A protein surface made of beta strands and proline-rich loops poses an awkward chemical problem. Exposed hydrophobic side chains lie among threonines, backbone groups and scattered charges, and a binder has to cover the greasy parts without stranding polar atoms away from water. Here that surface belongs to a DUF4115 domain-containing protein from a Planctomycetota bacterium, and the binder is a 125-residue nanobody. All structures and binding outcomes below are computed predictions, not measurements.

The target sequence: MTPSLDPPIRAPSTVMEGGTLVVETAAGVKEVTIAIPGGGTRRVRVSNGRAEFLLPPGVRGGTPIFVGDGTKPVPFTTTVMVVGSP

The starting nanobody: QVQLVESGGGLVQTGGSLRLSCAASGRTSSISVVGWFRQAPGKEREFVSSINWSSGTTFYANSVKGRFTISRDNAKNTVYLQMNSLKAEDTAVYYCAAFSFSYYSSSYGGPYDYWGQGTQVTVSS

The predicted pose of the binder on its target:
Amino acid sequence: MTPSLDPPIRAPSTVMEGGTLVVETAAGVKEVTIAIPGGGTRRVRVSNGRAEFLLPPGVRGGTPIFVGDGTKPVPFTTTVMVVGSP
Amino acid sequence: QVQLVESGGGLVQTGGSLRLSCAASGRTSSISVVGWFRQAPGKEREFVSSINWSSGTTFYANSVKGRFTISRDNAKNTVYLQMNSLKAEDTAVYYCAAFSFSYYSSSYGGPYDYWGQGTQVTVSS
């Protein structure tokens, strides 16, 4: 049973193609990881409880993005779905 | 390594229904998302629907909302796509995809995607 009711990271369920993903974090989280299928994993610095990541070109709707808090051996992760522009 | 096998495709009349299955085998413990994609002749592959493996959260393309339902059977490592009110525009090869992510990989940098061989759905009037 975990003692915390809040996760170390919070992310929206979706992000638009070409948009900026904003990840909110608990105190003490200094970096988030952002993993994109076919595009590798990025480390993004946390500033004022926030990490911001502009989606690179070519990340299309239907792509899941995996966001993690970098905790070892098993990070907390959450998934953000990329959605297409209208 | 994850292997995906689609089944359930076929020929159906407009207004009819089909249920597609995607059976996952191999190292399925790292699967995070399973999705359905489709590709009609001369078109790019497009997203249809997805389900988060652990939470059950679903997403649908606007073109299929209200007609298609994605679901899963945890005991069988199988994901289903129930397709109702089928239209000619739904004719395509339907692909199942699994997306996994693991910090334990020797290649820390990337998630993996796995794709099935596809199943043909043909909707005729």

Numbering runs sequentially along each chain, not by an antibody scheme. Each variant makes substitutions in the baseline, the best nanobody so far.

Is Phe59 to Arg predicted to improve binding? This phenylalanine, in the nanobody's CDR2 loop, rests against the target's Ser13, Thr14 and Met81. No, it is a large regression, and the nanobody can no longer be placed reliably. The likely reason is that a flexible, charged side chain is a poor replacement for an aromatic ring beside methionine.

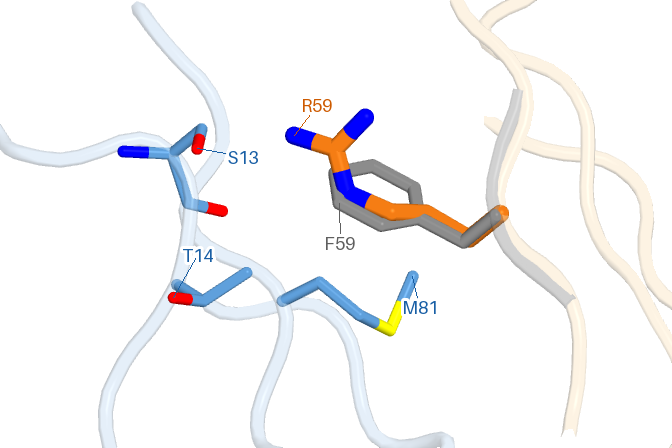
Phe59 to Arg overlaid on the earlier pose, with the old side chain gray, the new one orange, and target residues Ser13, Thr14 and Met81 blue. Here and below, any dashes link polar atoms that lie close in one sampled model; a bond that most other predictions lack is treated as absent in the text.

How should Ser50 to His with Pro111 to Asp rank against the baseline? Ser50 in CDR2 grazes the target's Met81, while Pro111 in CDR3 lies against its Ala35, Ile36, Pro37 and Phe66. The prediction puts the pair far below, with no trustworthy pose. Burying a carboxylate in that nonpolar patch would be costly, though the histidine may share the blame.

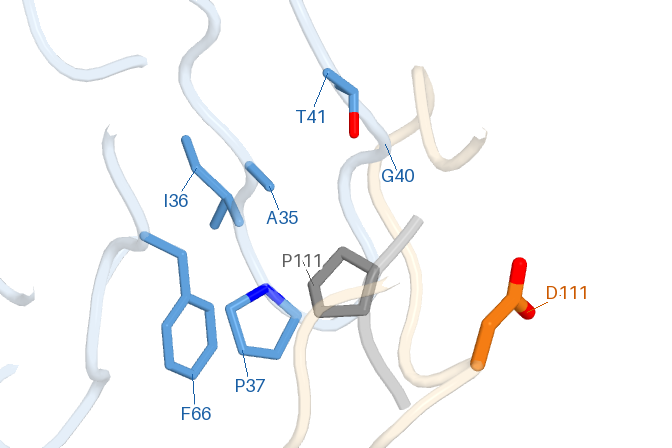
Pro111 to Asp overlaid on the earlier pose, near target Ala35, Ile36, Pro37 and Phe66.

Does Gly109 to Ile favor binding or disfavor it? This CDR3 glycine has no persistent contact with the target. The substitution strongly favors predicted binding, and the variant becomes the baseline. Isoleucine makes no lasting contact either, but neighboring Tyr108 now meets the target's Thr33 and hydrogen bonds to its Gly70 backbone. Replacing flexible glycine with a branched residue may steady the loop in a useful shape.

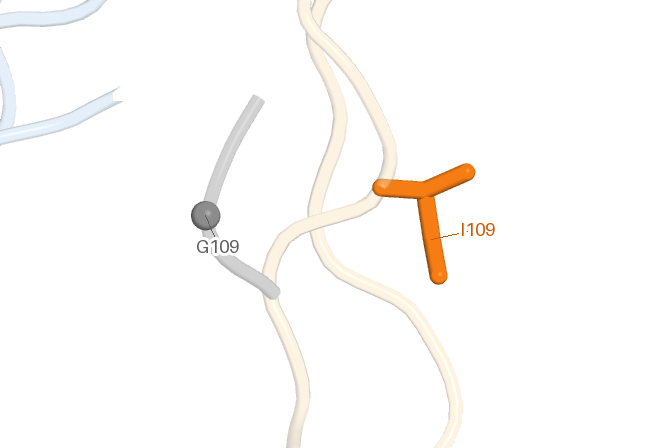
Gly109 to Ile, with the old binder overlaid on the new pose and no target residue near enough to draw.

Does a variant combining Phe99 to Leu, Phe101 to Glu and Tyr108 to Asp outperform the baseline? In CDR3, Phe99 covers target Pro37, Pro64 and Phe66; Phe101 meets target Ala35 and Phe66; and Tyr108 engages target Thr33, Pro75 and the Gly70 backbone. No, it is predicted to underperform badly, and no convincing complex emerges. Removing these rings while adding negative charges probably strips away hydrophobic contact.

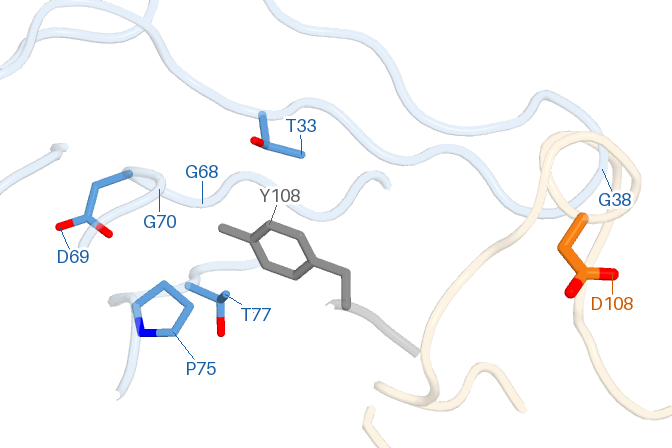
Tyr108 to Asp overlaid on the earlier pose, near target Thr33, Asp69, Gly70 and Pro75.

Is Ser50 to Arg with Tyr108 to Pro an improvement? The serine only brushes target Met81, whereas the tyrosine touches target Thr33 and Pro75 and bonds to the Gly70 backbone. No, predicted binding falls steeply and the pose becomes uncertain. Proline removes the aromatic ring and could distort the loop, while arginine may crowd the interface; either could be responsible.

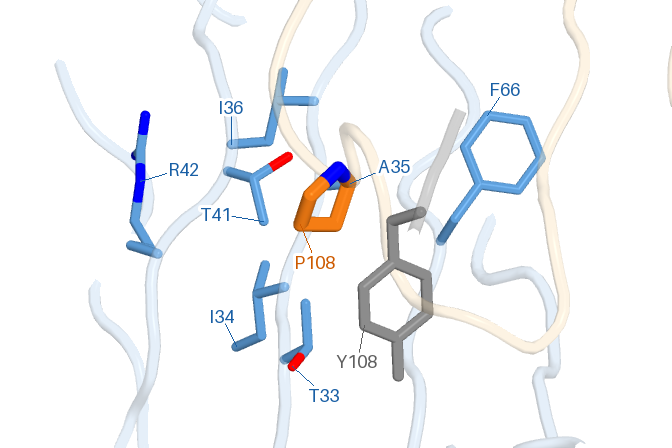
Tyr108 to Pro overlaid on the earlier pose, near target Thr33, Ile34, Ala35 and Phe66.

Where does Ser32 to Ala with Pro111 to Ala rank? Ser32 in CDR1 touches the target's Phe66, which Pro111 also contacts along with target Ala35, Ile36 and Pro37. It ranks far below the baseline in the prediction, without a dependable pose. Both substitutions trim side chains around the same target ring, but their effects cannot be separated here.

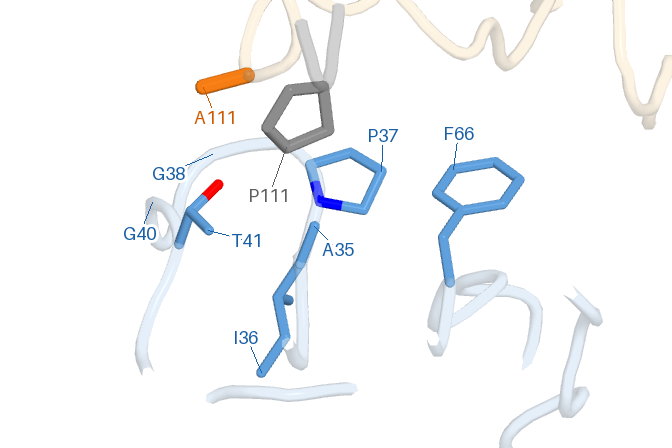
Pro111 to Ala overlaid on the earlier pose, near target Ala35, Pro37, Gly38 and Phe66.

Do Phe99 to Tyr and Tyr103 to Val together help binding or hinder it? Phe99 sits against target Pro37, Pro64 and Phe66, and Tyr103, also in CDR3, lies along target Pro73, Val74 and Pro75. They are predicted to hinder it greatly, leaving the binding geometry unresolved. A hydroxyl may be unwelcome in the first patch, or valine too short for the second.

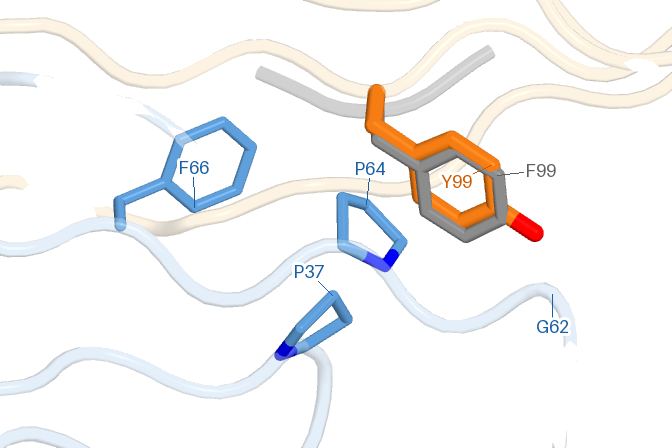
Phe99 to Tyr, with target Pro37, Gly62, Pro64 and Phe66.

Does Phe59 to Trp with Ser106 to Gly outperform the baseline? Phe59 still contacts target Ser13, Thr14 and Met81, while Ser106 in CDR3 has no regular partner. Yes, it does better in the prediction, and both substitutions carry forward. Trp59 hydrogen bonds to the side chain and backbone of target Ser13 and leans on target Thr79 and Met81. An indole plausibly suits this mixed patch by offering both an aromatic face and a polar NH. Gly106 makes no stable contact, but could contribute through loop shape.

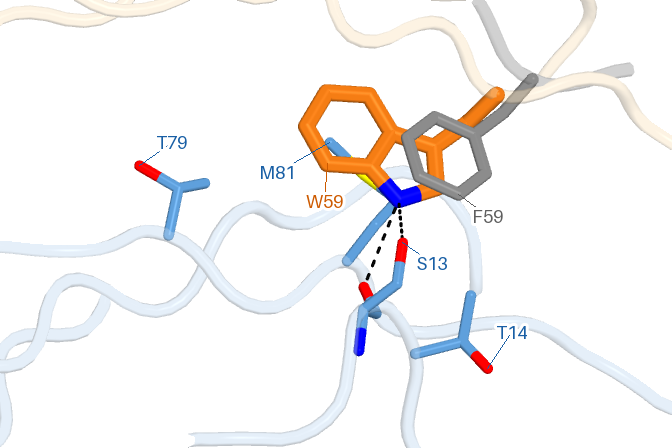
Phe59 to Trp, with target Ser13, Thr14, Thr79 and Met81.

Does combining Phe101 to Leu, Tyr108 to Phe and Pro111 to Ala improve binding? Phe101 touches target Ala35 and Phe66, as does Pro111, which also meets target Ile36 and Pro37. Tyr108 now contacts target Thr33, Gly68 and Pro75 and bonds to the backbone of Asp69 and Gly70. Yes, this is a predicted improvement, and it becomes the baseline.

Lacking the hydroxyl, Phe108 settles across target Thr33, Ile34, Ala35, Phe66, Val67 and Gly68. Leu101 keeps contact with target Phe66, and Ala111 touches target Ala35, Pro37 and Phe66 while forming a backbone hydrogen bond with Gly38. Elsewhere, Tyr103 picks up target Val74, and Gly106 bonds backbone to backbone with target Pro73. The loop seems to repack as a unit, so no single substitution earns the credit. Ala111, earlier part of a losing pair, is evidently acceptable in this company.

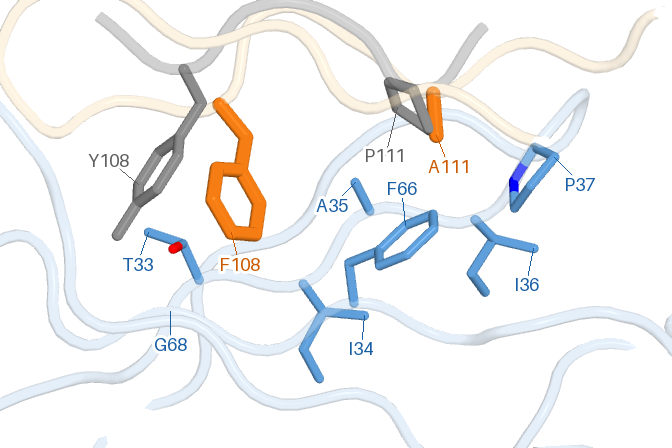
Tyr108 to Phe and Pro111 to Ala, with target Thr33, Ala35, Pro37, Phe66 and Gly68.

How should the double reversion, Trp59 to Phe and Gly106 to Ser, rank now? Trp59 bonds to target Ser13 and covers Thr79 and Met81, while Gly106 bonds to target Pro73. It falls far below the baseline in predicted binding, with no credible pose. Losing the indole may matter, and the repacked loop may also depend on glycine's backbone freedom.

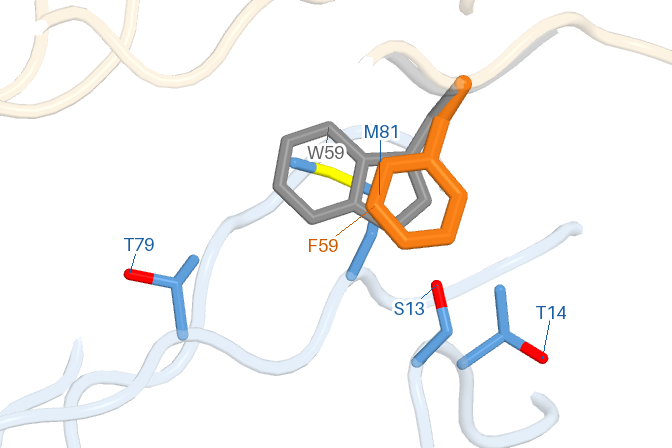
Trp59 to Phe overlaid on the earlier pose, near target Ser13, Thr14, Thr79 and Met81.

Is Phe99 to Leu with Gly110 to Gln favorable or unfavorable? Phe99 spans target Pro37 and Pro64, and Gly110 in CDR3 skims target Ala35 and Thr41. The computed effect is strongly unfavorable, and the nanobody adopts a different pose. Leu99 retains only target Pro64, while Gln110 just reaches target Pro37. Leucine may cover the prolines less well, or glutamine may disturb the loop.

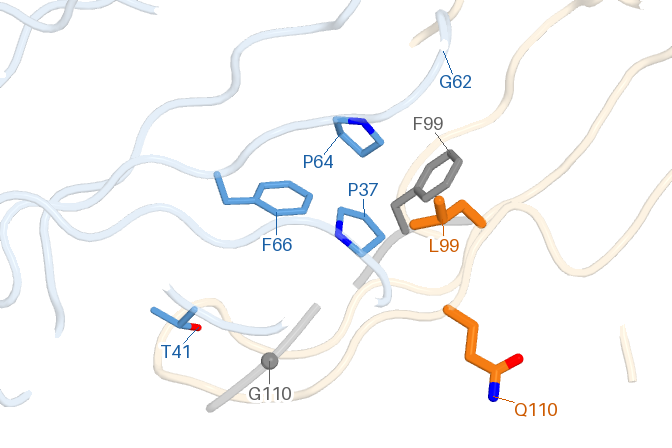
Phe99 to Leu and Gly110 to Gln, with target Pro37, Thr41, Pro64 and Phe66.

Does Ser105 to Thr beat the baseline? This CDR3 serine makes glancing contact with target Lys72 and Pro73. No, it is predicted to underperform. Threonine holds no consistent contact with the target, though so small a loss does not clearly explain the result.

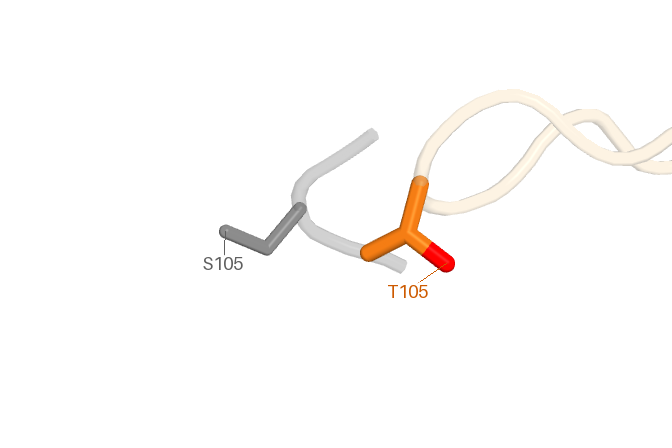
Ser105 to Thr, with the old binder overlaid on the new pose and no target residue near enough to draw.

Do Tyr103 to Trp, Ser105 to Asp and Ala111 to Met add up to an improvement? Tyr103 rests on target Val74 and Pro75, and Ser105 brushes target Lys72 and Pro73. Ala111 meets target Ala35, Pro37 and Phe66 and bonds to Gly38. No, the prediction is a regression. Trp103 keeps the same partners and Asp105 gains a salt bridge to target Lys72, but Met111 lies against target Ala35, Ile36, Gly40 and Thr41 without the backbone bond. The new charge pair may not repay that loss of close fit.

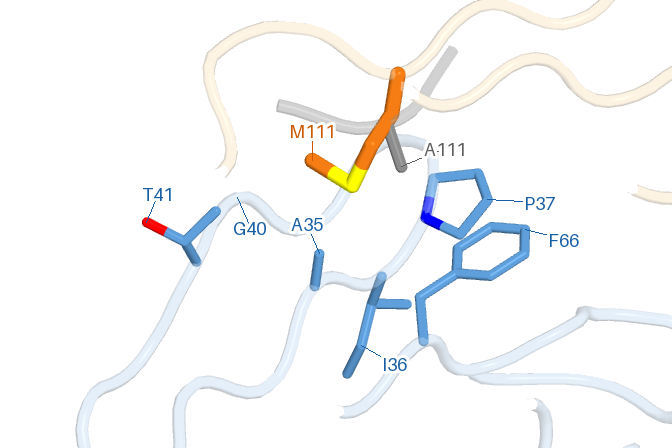
Ala111 to Met, with target Ala35, Ile36, Gly40 and Thr41.

Where does Phe108 to Gln stand against the baseline? The ring spans the target strands from Thr33 to Ala35 and from Phe66 to Gly68. The variant stands far below in predicted binding. Glutamine finds no lasting partner, the pose moves, and Gly106 loses its bond to target Pro73. This suggests that the ring anchors the loop in a way a flexible, polar side chain cannot.

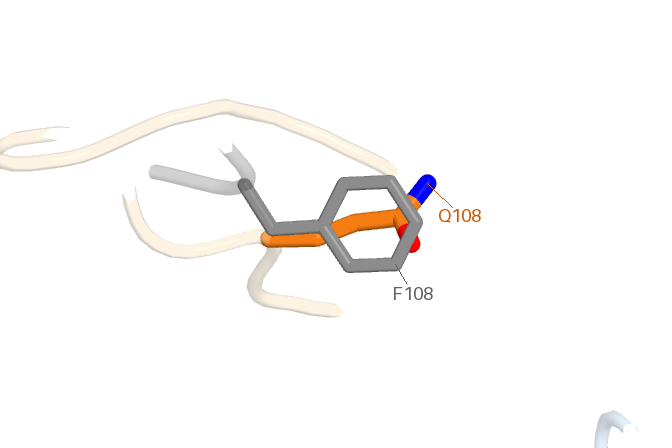
Phe108 to Gln, with the old binder overlaid on the new pose and no target residue near enough to draw.

Do Asn52 to Gln, Phe99 to Tyr and Ala111 to Leu favor binding or disfavor it? Asn52 in CDR2 grazes target Thr79, Phe99 covers target Pro37 and Pro64, and Ala111 engages target Ala35, Pro37, Gly38 and Phe66. They strongly disfavor it in the prediction.

In a shifted pose, Gln52 hydrogen bonds to target Thr79, Tyr99 adds target Phe66, and the binder's Phe47 and Tyr112 reach target Met81 and Gly62, respectively. However, Leu111 comes away from the surface, and the binder's Val33, Gly106 and Phe108 lose target Pro64, Pro73 and Thr33 in turn. The new contacts apparently fail to compensate for the displaced ones.

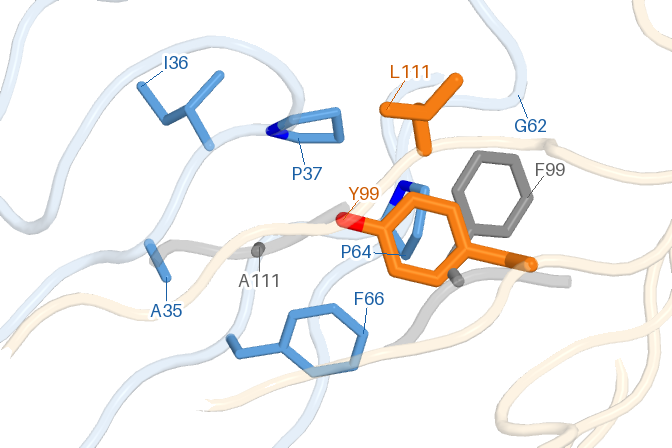
Phe99 to Tyr and Ala111 to Leu, with target Ala35, Pro37, Pro64 and Phe66.

Does Ala111 to Leu alone outperform the baseline? Alanine nestles against target Ala35, Pro37 and Phe66, its backbone bonded to Gly38. No, leucine is predicted to underperform. It keeps the nonpolar partners and adds target Ile36, but the hydrogen bond disappears. As with methionine, extra bulk probably holds the backbones apart.

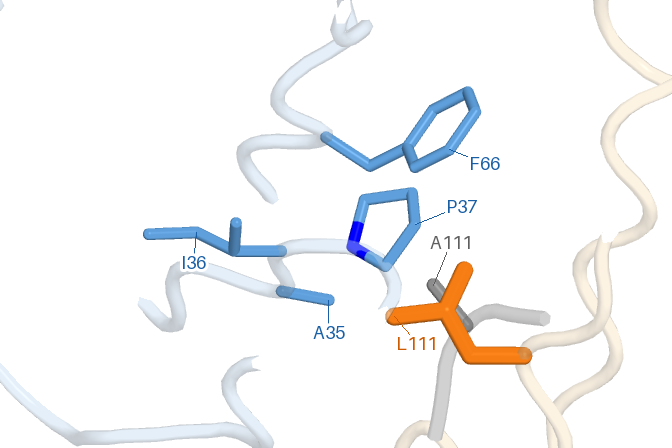
Ala111 to Leu, with target Ala35, Ile36, Pro37 and Phe66.

The best design overall carries Phe59 to Trp, Phe101 to Leu, Ser106 to Gly, Tyr108 to Phe, Gly109 to Ile and Pro111 to Ala. Its predicted binding is far better than the starting nanobody's, and its interface is modelled with confidence.

Its sequence: QVQLVESGGGLVQTGGSLRLSCAASGRTSSISVVGWFRQAPGKEREFVSSINWSSGTTWYANSVKGRFTISRDNAKNTVYLQMNSLKAEDTAVYYCAAFSLSYYSGSFIGAYDYWGQGTQVTVSS

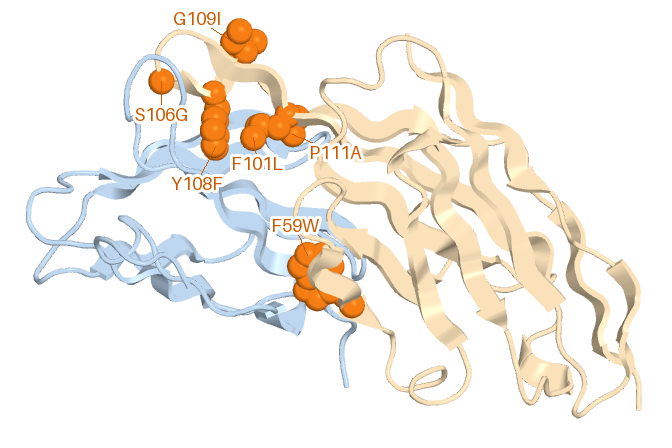
The final complex, with the target pale blue, the binder pale orange, and side chains that differ from the start as orange spheres.

Against this target, the predictions favor a CDR3 that lays hydrophobic side chains over the strands while bringing its backbone close. Phe108 has the clearest support, covering the area around target Ala35 and Phe66 beside Leu101. Phe99 and Tyr103 cover target prolines and seem worth keeping, although neither is changed in isolation. Small residues, Ala111 and Gly106, make backbone bonds to target Gly38 and Pro73, while Ile109 appears to help by shaping the loop.

Outside CDR3, the predictions favor an aromatic residue at binder position 59 against target Met81, with tryptophan also bonding to target Ser13. The binder's Ser32 and Val33 adjoin target Phe66, its framework Phe37 and Phe47 meet target Gly62, and its Glu44 pairs with target Arg60, though these framework contacts go untested. The changes to avoid are charged or polar replacements for the anchoring rings, bulk at position 111, and added contacts that come at the expense of the backbone hydrogen bonds.